Biochemist: The target is the bacterial transcriptional activator TipA: MATYTIREVAQRFHVQTSTLRYYEDQGLLCDVERDDAGRRVYTDSHIGRLEAIACFKHAGMSIDELKRFFAYEKDERAHIADMLELLESRHQAILKQRAALEEAYMHVLRKLHLYRDIQHSIETGAPYPDWANYDGKDFRADDQ

The starting design is a 72-residue minibinder: GAMSKTEQKLKYYAEENDDDDDDDADDGSVAAKIARYKRGLAALRELAREDPTPEVLQEIADFEEYIAQLEQ

Backbone model:
Amino acid sequence: MATYTIREVAQRFHVQTSTLRYYEDQGLLCDVERDDAGRRVYTDSHIGRLEAIACFKHAGMSIDELKRFFAYEKDERAHIADMLELLESRHQAILKQRAALEEAYMHVLRKLHLYRDIQHSIETGAPYPDWANYDGKDFRADDQ
Amino acid sequence: GAMSKTEQKLKYYAEENDDDDDDDADDGSVAAKIARYKRGLAALRELAREDPTPEVLQEIADFEEYIAQLEQ
């Protein structure tokens, strides 16, 4: 079975070694063995758990939400409704974040079109553009 | 051949950043654990000064809370 040092795992997941110790202390990462020198020995099972942790953290789950999810996972039959509620709540939070990011993206595109036209005006003497002609417009088709 | 200035700099960084092996040793006392998390917190704060992503800011808060618990 392949084994990994704490440094190798930290480098793989782009985290500090203290983060891995923290996950262990929080119970998110279990059954970490020690070698003769007392150094942590990680396995492919730990890599799989860390991939799940990274995925859920990128989805915006807190450490407490992760702890609850993995605790529920140990007894799915008793906690399936709790697991679904947690995932549904995260689903709605992600939808809100996506919508907010899309609004920001559209705003940046409007500004890009405006300031490119301002640059043209400065370079050529063309009429200075009016924000009113950009506000509320959807430039996403041009960006595709 | 002779080492370039870039290679000499990378060697110094490797030697300066070899603390991970010492940090992986037996954790020892609660005081030693707190010290390790405080060092990790300092590194996270430095990262946040350049790039304060929501994930980094949340990890800072998590470490602050856990350190406070350990100091109780």
């Amino acid at each position: 079975m392949a084994t990994y040092t704490i440094r190798e795992v930290a480098q793989r997941f782009h985290v500090q070694t203290s983060t891995l110790r923290y996950y262990e202390d929080q119970g998110l990462l279990c059954d970490v063995e020690r070698d003769d020198a007392g150094r942590r020995v990680y396995t492919d099972s730990h890599i799989g758990r860390l991939e799940a942790i990274a995925c859920f953290k990128h989805a915006g789950m807190s450490i407490d939400e992760l702890k609850r999810f993995f605790a529920y996972e140990k007894d799915e039959r008793a906690h399936i409704a709790d697991m679904l509620e947690l995932l549904e709540s995260r689903h709605q939070a992600i939808l809100k974040q996506r919508a907010a990011l899309e609004e920001a993206y559209m705003h940046v595109l409007r500004k890009l079109h405006l300031y490119r036209d301002i640059q043209h005006s400065i370079e050529t003497g063309a009429p200075y553009p009016d924000w009113a002609n950009y506000d509320g417009k959807d430039f996403r088709a041009d960006d595709q | 051949g002779a080492m370039s200035k870039t290679e000499q700099k990378l060697k110094y960084y490797a030697e300066e950043n070899d603390d991970d092996d010492d940090d992986d040793a037996d954790d020892g006392s609660v005081a030693a654990k707190i010290a390790r998390y405080k060092r990790g917190l300092a590194a996270l704060r430095e990262l946040a000064r350049e790039d304060p992503t929501p994930e980094v800011l949340q990890e800072i808060a998590d470490f602050e809370e856990y350190i406070a618990q350990l100091e109780q």

Where do they meet?

Structural biologist: Mainly along the target's helical stretch from S18 to D25. Binder Y37, F63 and Y66 gather around target Y22, while an acidic binder loop reaches target R39 and R40. All structures and outcomes here are computed, with nothing measured in an assay. Each design edits the best binder so far, the template.

Biochemist: I'm curious whether D20K, D21V, Y37I and A43D give firmer predicted binding than the start.

Structural biologist: No, far less firm. I37 still touches target Y22 but cannot make tyrosine's hydrogen bonds to target D25 and the nearby backbone. V21 leaves target R39, and the binder shifts. Lost loop acidity may also hurt beside these arginines.

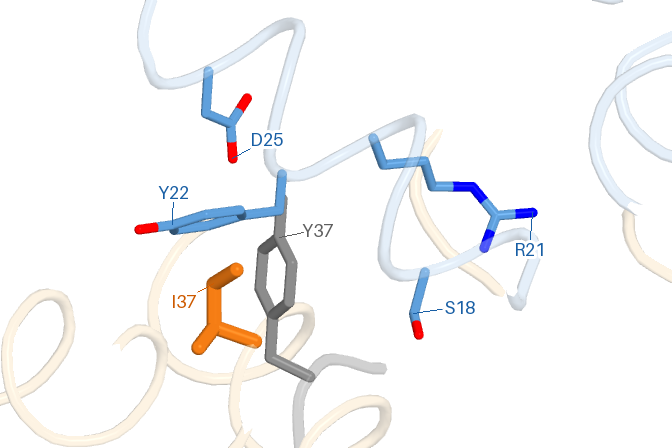
Y37I near target R21, Y22 and D25, with the old side chain gray, the new one orange and target residues blue. Here and below, any dashes link polar atoms that lie close in one sampled model; the text counts only contacts that most of the models share.

Biochemist: Which way would D26Q, K33E, L44I and E55Q move predicted binding?

Structural biologist: Sharply downward, with no reliable placement of the binder. K33E puts an acid where lysine paired with target D25, which plausibly repels it. E55Q also alters a hydrogen-bond partner of target H58, so blame is uncertain.

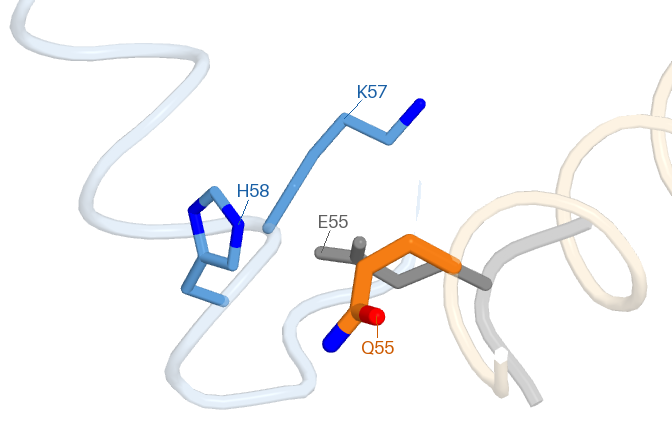
E55Q near target K57 and H58.

Biochemist: Do S29T and A43V strengthen modelled binding?

Structural biologist: Yes, and this becomes the template. Alanine only grazed target Q16, whereas the larger valine rests against it. T29 makes no lasting contact, but binder L10 gains target H14 and binder A25 gains target G38. Valine's fit may help, though it isn't tested alone.

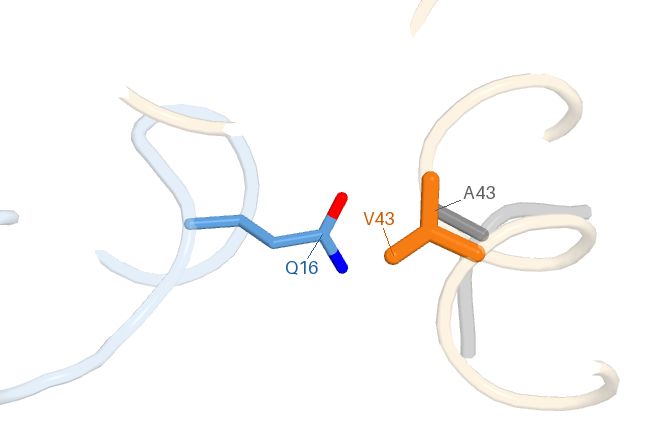
A43V beside target Q16.

Biochemist: True or false: Y37H, G40I, L44P and Y66N would outperform the new template.

Structural biologist: False, the prediction is far worse, and no convincing complex forms. Both tyrosines that lay against target Y22 and hydrogen-bonded to target D25 are gone, and proline may disrupt the binder's second helix.

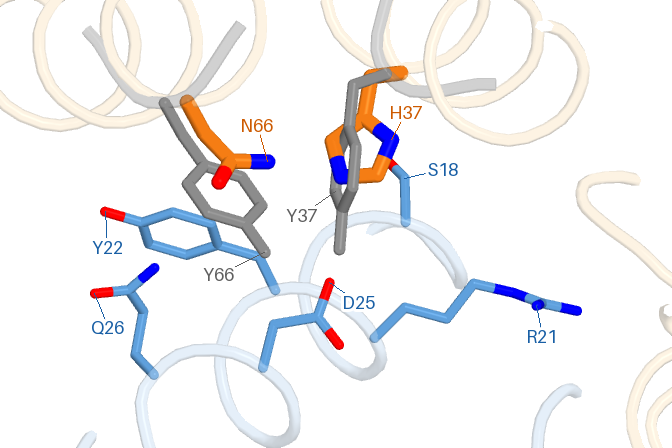
Y37H and Y66N laid onto the template's pose, near target R21, Y22 and D25.

Biochemist: Briefly, how do A25L and R36N change expected binding?

Structural biologist: They erode it. N36 replaces a like-charge encounter with target R21 by a hydrogen bond, which looks helpful. But L25, now against target G38 and R39, loses alanine's backbone bond to target R34. Binder D27 also loses its salt bridge to target R40, and binder Y66 its bond to target D25.

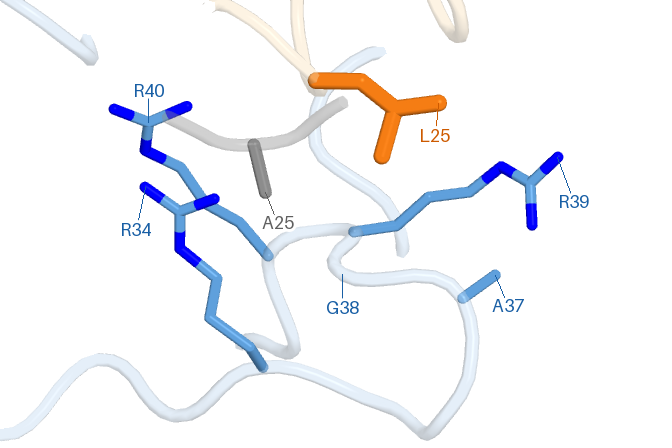
A25L near target R34, G38 and R39.

Biochemist: Would D21N and R36L hold the target more firmly in the model?

Structural biologist: No, about as firmly, so the template stays. N21 gives up contact with target R7, while L36 lies against target S18 and R21 without arginine's positive charge. Either the effects cancel or both are small.

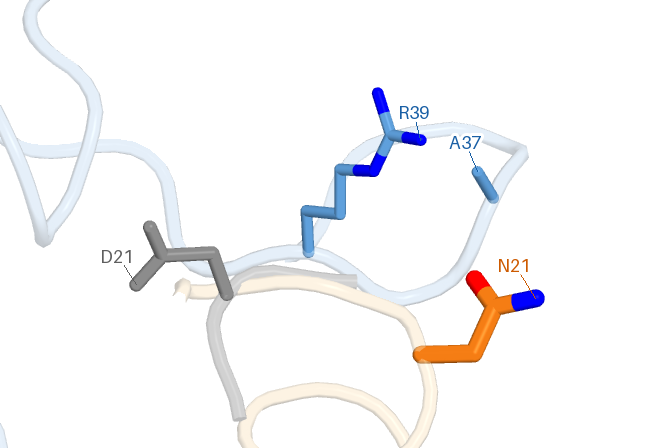
D21N near target A37 and R39, with the old binder laid onto the new pose.

Biochemist: Where do E59D and Y66I take predicted binding?

Structural biologist: Downward. The shorter D59 trades a hydrogen bond with target T19 for a salt bridge with target K57. I66 keeps target Y22 but has no hydroxyl for target D25. The binder shifts, and its Y37 loses its bonds to the target backbone, suggesting these contacts support one another.

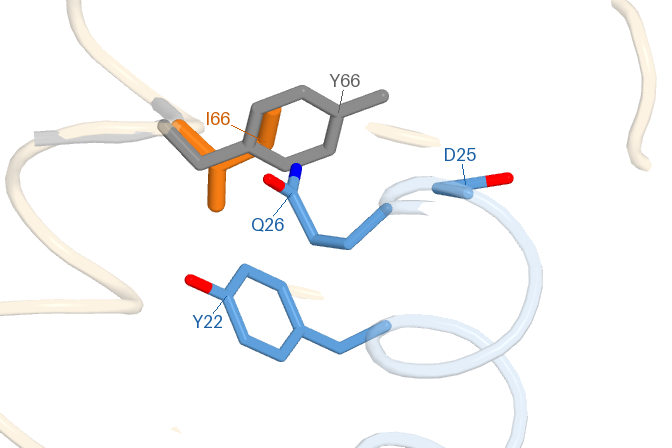
Y66I near target Y22, D25 and Q26.

Biochemist: Is modelled binding stronger with G40L and F63M?

Structural biologist: No, it stays about the same. L40 exchanges glycine's backbone bond to target Q16 for packing against target Q16 and S18. Flexible, nonpolar M63 keeps target Y22 but drops S18. Binder E59 loses target T19, though new contacts elsewhere may compensate.

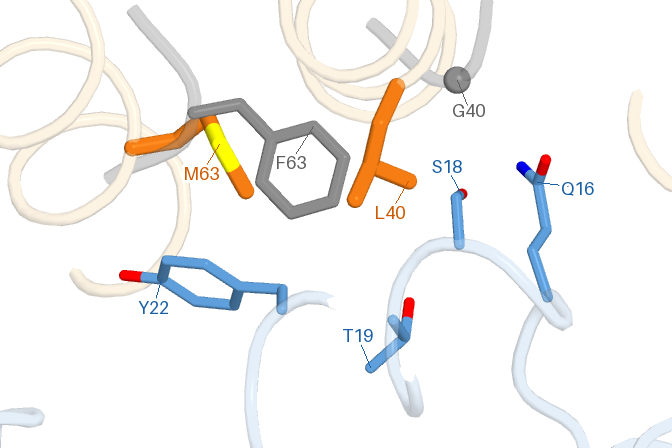
G40L and F63M near target Q16, S18 and Y22.

Biochemist: True or false: A14R, D18E, D20E and Y37L would beat the template.

Structural biologist: False, they are predicted to roughly tie. L37 loses all of tyrosine's steady contacts, E18 loses the salt bridge to target R7, and binder F63 gains target T19. The contacts don't explain the tie, but it suggests Y37 is not indispensable.

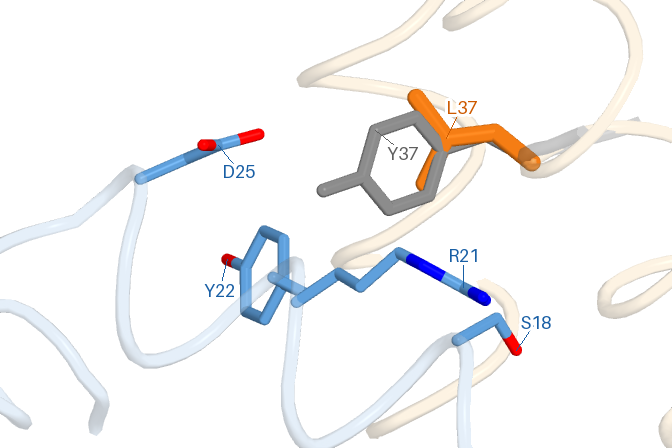
Y37L near target S18, R21, Y22 and D25.

Biochemist: What do E7P and E59Y do to expected binding?

Structural biologist: They erode it severely. P7 loses target H14 and may distort the first helix. Y59 spreads across target V15, T19 and K57, but glutamate's hydrogen bond to T19 goes, as does binder Y66's to target D25. Extra packing need not mean a better fit.

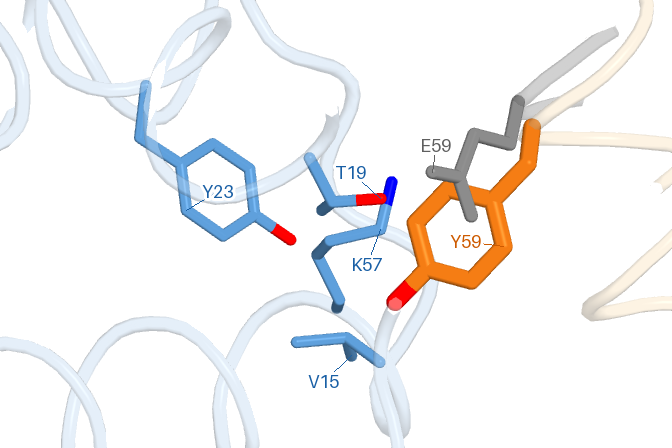
E59Y near target V15, T19 and K57.

Biochemist: I wonder whether K11L, D21W, Y37I and E59S give a firmer predicted hold.

Structural biologist: No, a much weaker one, with the binder's position unresolved. The old side chains touched target Q11, R7, Y22 and T19, respectively. Disturbing so much of the interface together may be the problem.

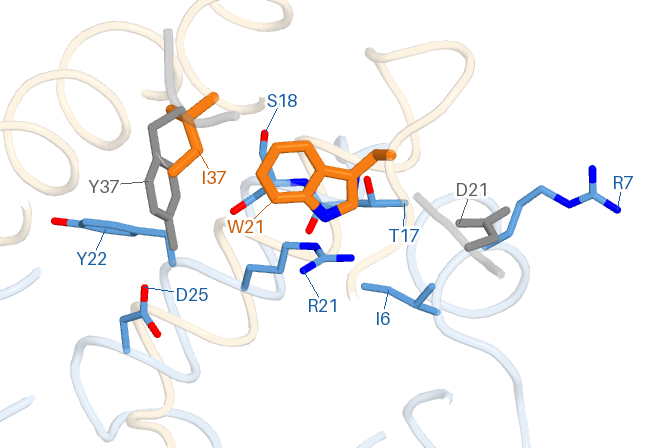
D21W and Y37I laid onto the template's pose, near target R7, Y22 and D25.

Biochemist: In which direction do E7Y, D21F, K33P and R36H push computed binding?

Structural biologist: Steeply downward. H36 bonds to the backbone of target S18, but Y7 and F21 lose target H14 and R7, and the binder moves. P33 removes the salt bridge to target D25 and probably strains its helix.

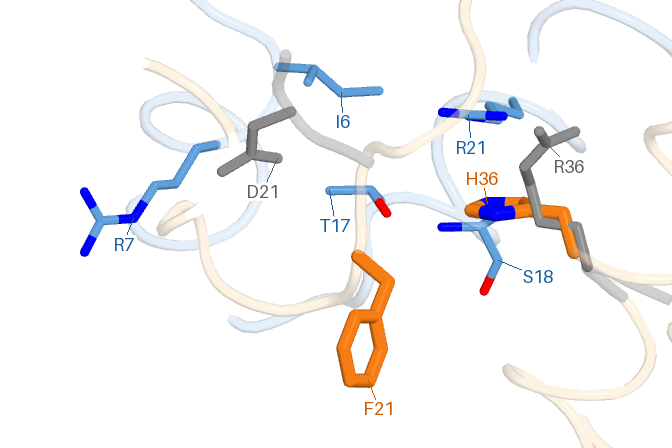
R36H and D21F near target R7, S18 and R21.

Biochemist: Do K11E, D27E, E59P and Y66R strengthen predicted binding?

Structural biologist: No, it gets far weaker, and no dependable arrangement emerges. E27 keeps the charge that paired with target R21 and R40. Likelier culprits are proline in the third helix and loss of the ring against target Y22.

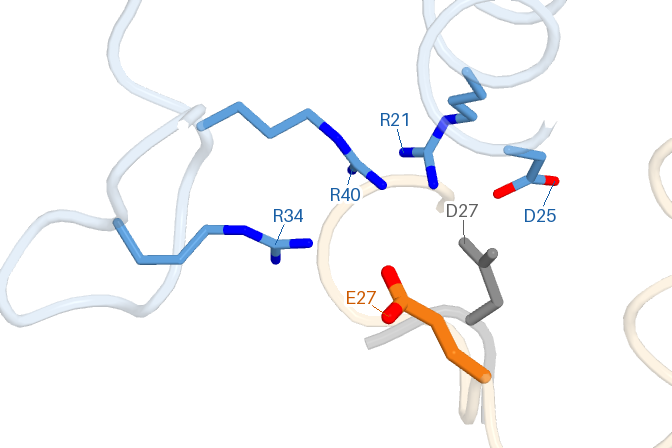
D27E laid onto the template's pose, near target R21 and R40.

Biochemist: True or false: E55R with F63N would outperform the template.

Structural biologist: False, it is predicted to fall far short, without a trustworthy binding mode. E55 only brushed target H58, but arginine brings positive charge near target K57. Small, polar N63 probably covers target S18 and Y22 poorly.

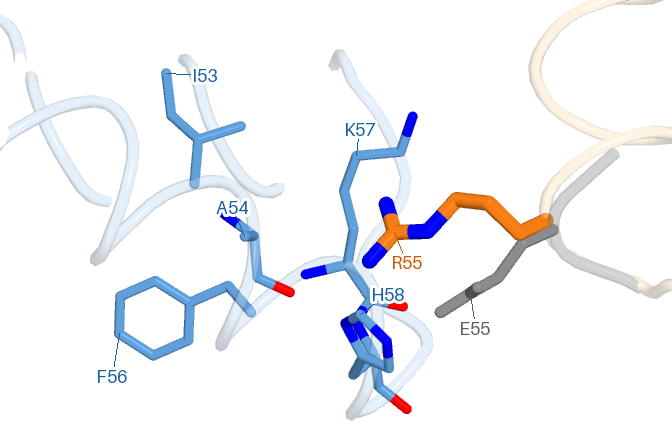
E55R laid onto the template's pose, near target K57 and H58.

Biochemist: How do D21N, D23E, L44F and F63Y change modelled binding?

Structural biologist: They weaken it greatly. N21 and E23 gain backbone bonds to target R39 and R21, and F44 settles against target Q16. However, Y63 leaves target Y22 to hydrogen-bond with target S18 and T19, while binder E59 loses T19. The added hydroxyl may draw the ring from a better position.

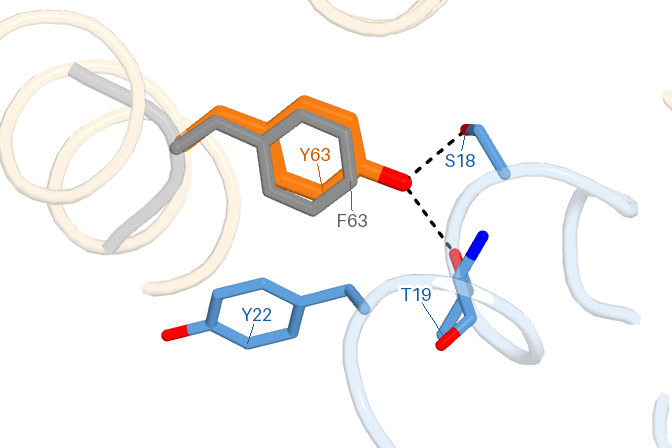
F63Y near target S18, T19 and Y22.

Biochemist: Would Y12I, D18A, D27G and E46R leave the target more firmly bound?

Structural biologist: Yes, more firmly by prediction, so these are kept. A18 swaps a salt bridge to target R7 for a backbone hydrogen bond, and G27 gives up those to target R21 and R40. I12 and R46 make no steady contact. Meanwhile, binder N17 engages target V15, Q16 and T17. Glycine may let the loop resettle, but no edit can be credited alone.

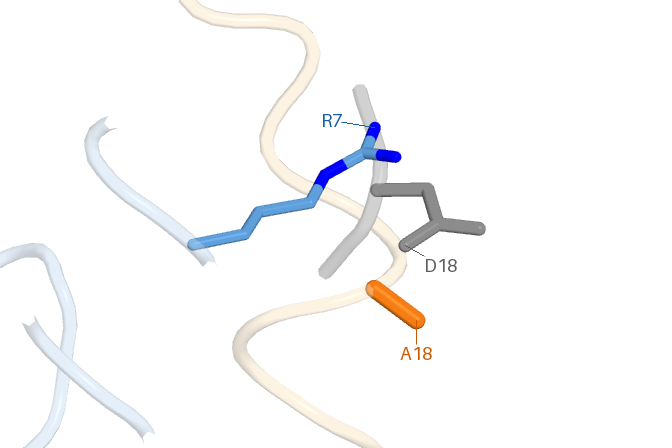
D18A beside target R7.

Biochemist: Which design is best overall?

Structural biologist: That one, which also carries S29T and A43V. Its interface is confidently modelled, and its predicted binding is far better than the start's: GAMSKTEQKLKIYAEENADDDDDDADGGTVAAKIARYKRGLAVLRRLAREDPTPEVLQEIADFEEYIAQLEQ

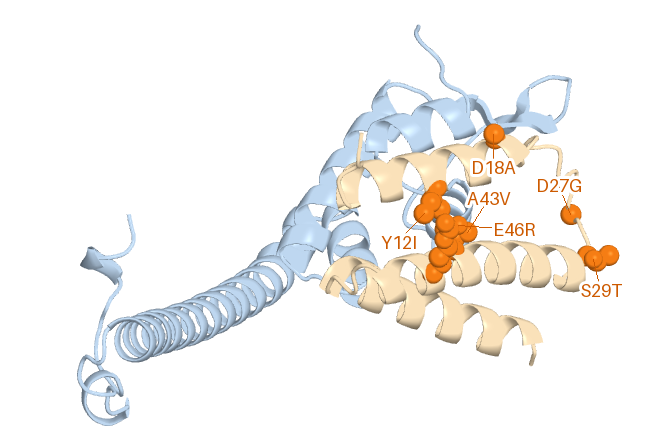
The final complex, with the target pale blue, the binder pale orange and side chains that differ from the start as orange spheres.

Biochemist: So what does this target want?

Structural biologist: The predictions favor aromatic or nonpolar cover for target Y22, from binder Y37, F63 and Y66. Leucine at 37 and methionine at 63 each appear in a tie, but every design replacing Y66 does worse. Target D25 suits binder K33 and the tyrosine hydroxyls, and target T19 suits binder E59.

They also favor loop acids facing the target's arginines: in the final design, binder D21 pairs with R7, D20 with R21, and D22 and D24 with R21 and R40. Binder L10, Y13, N17 and V43 cover target H14 to T17 with packing and hydrogen bonds.

They disfavor helical prolines, an acid at binder position 33 and polar groups at 63, although each is seen only alongside other edits.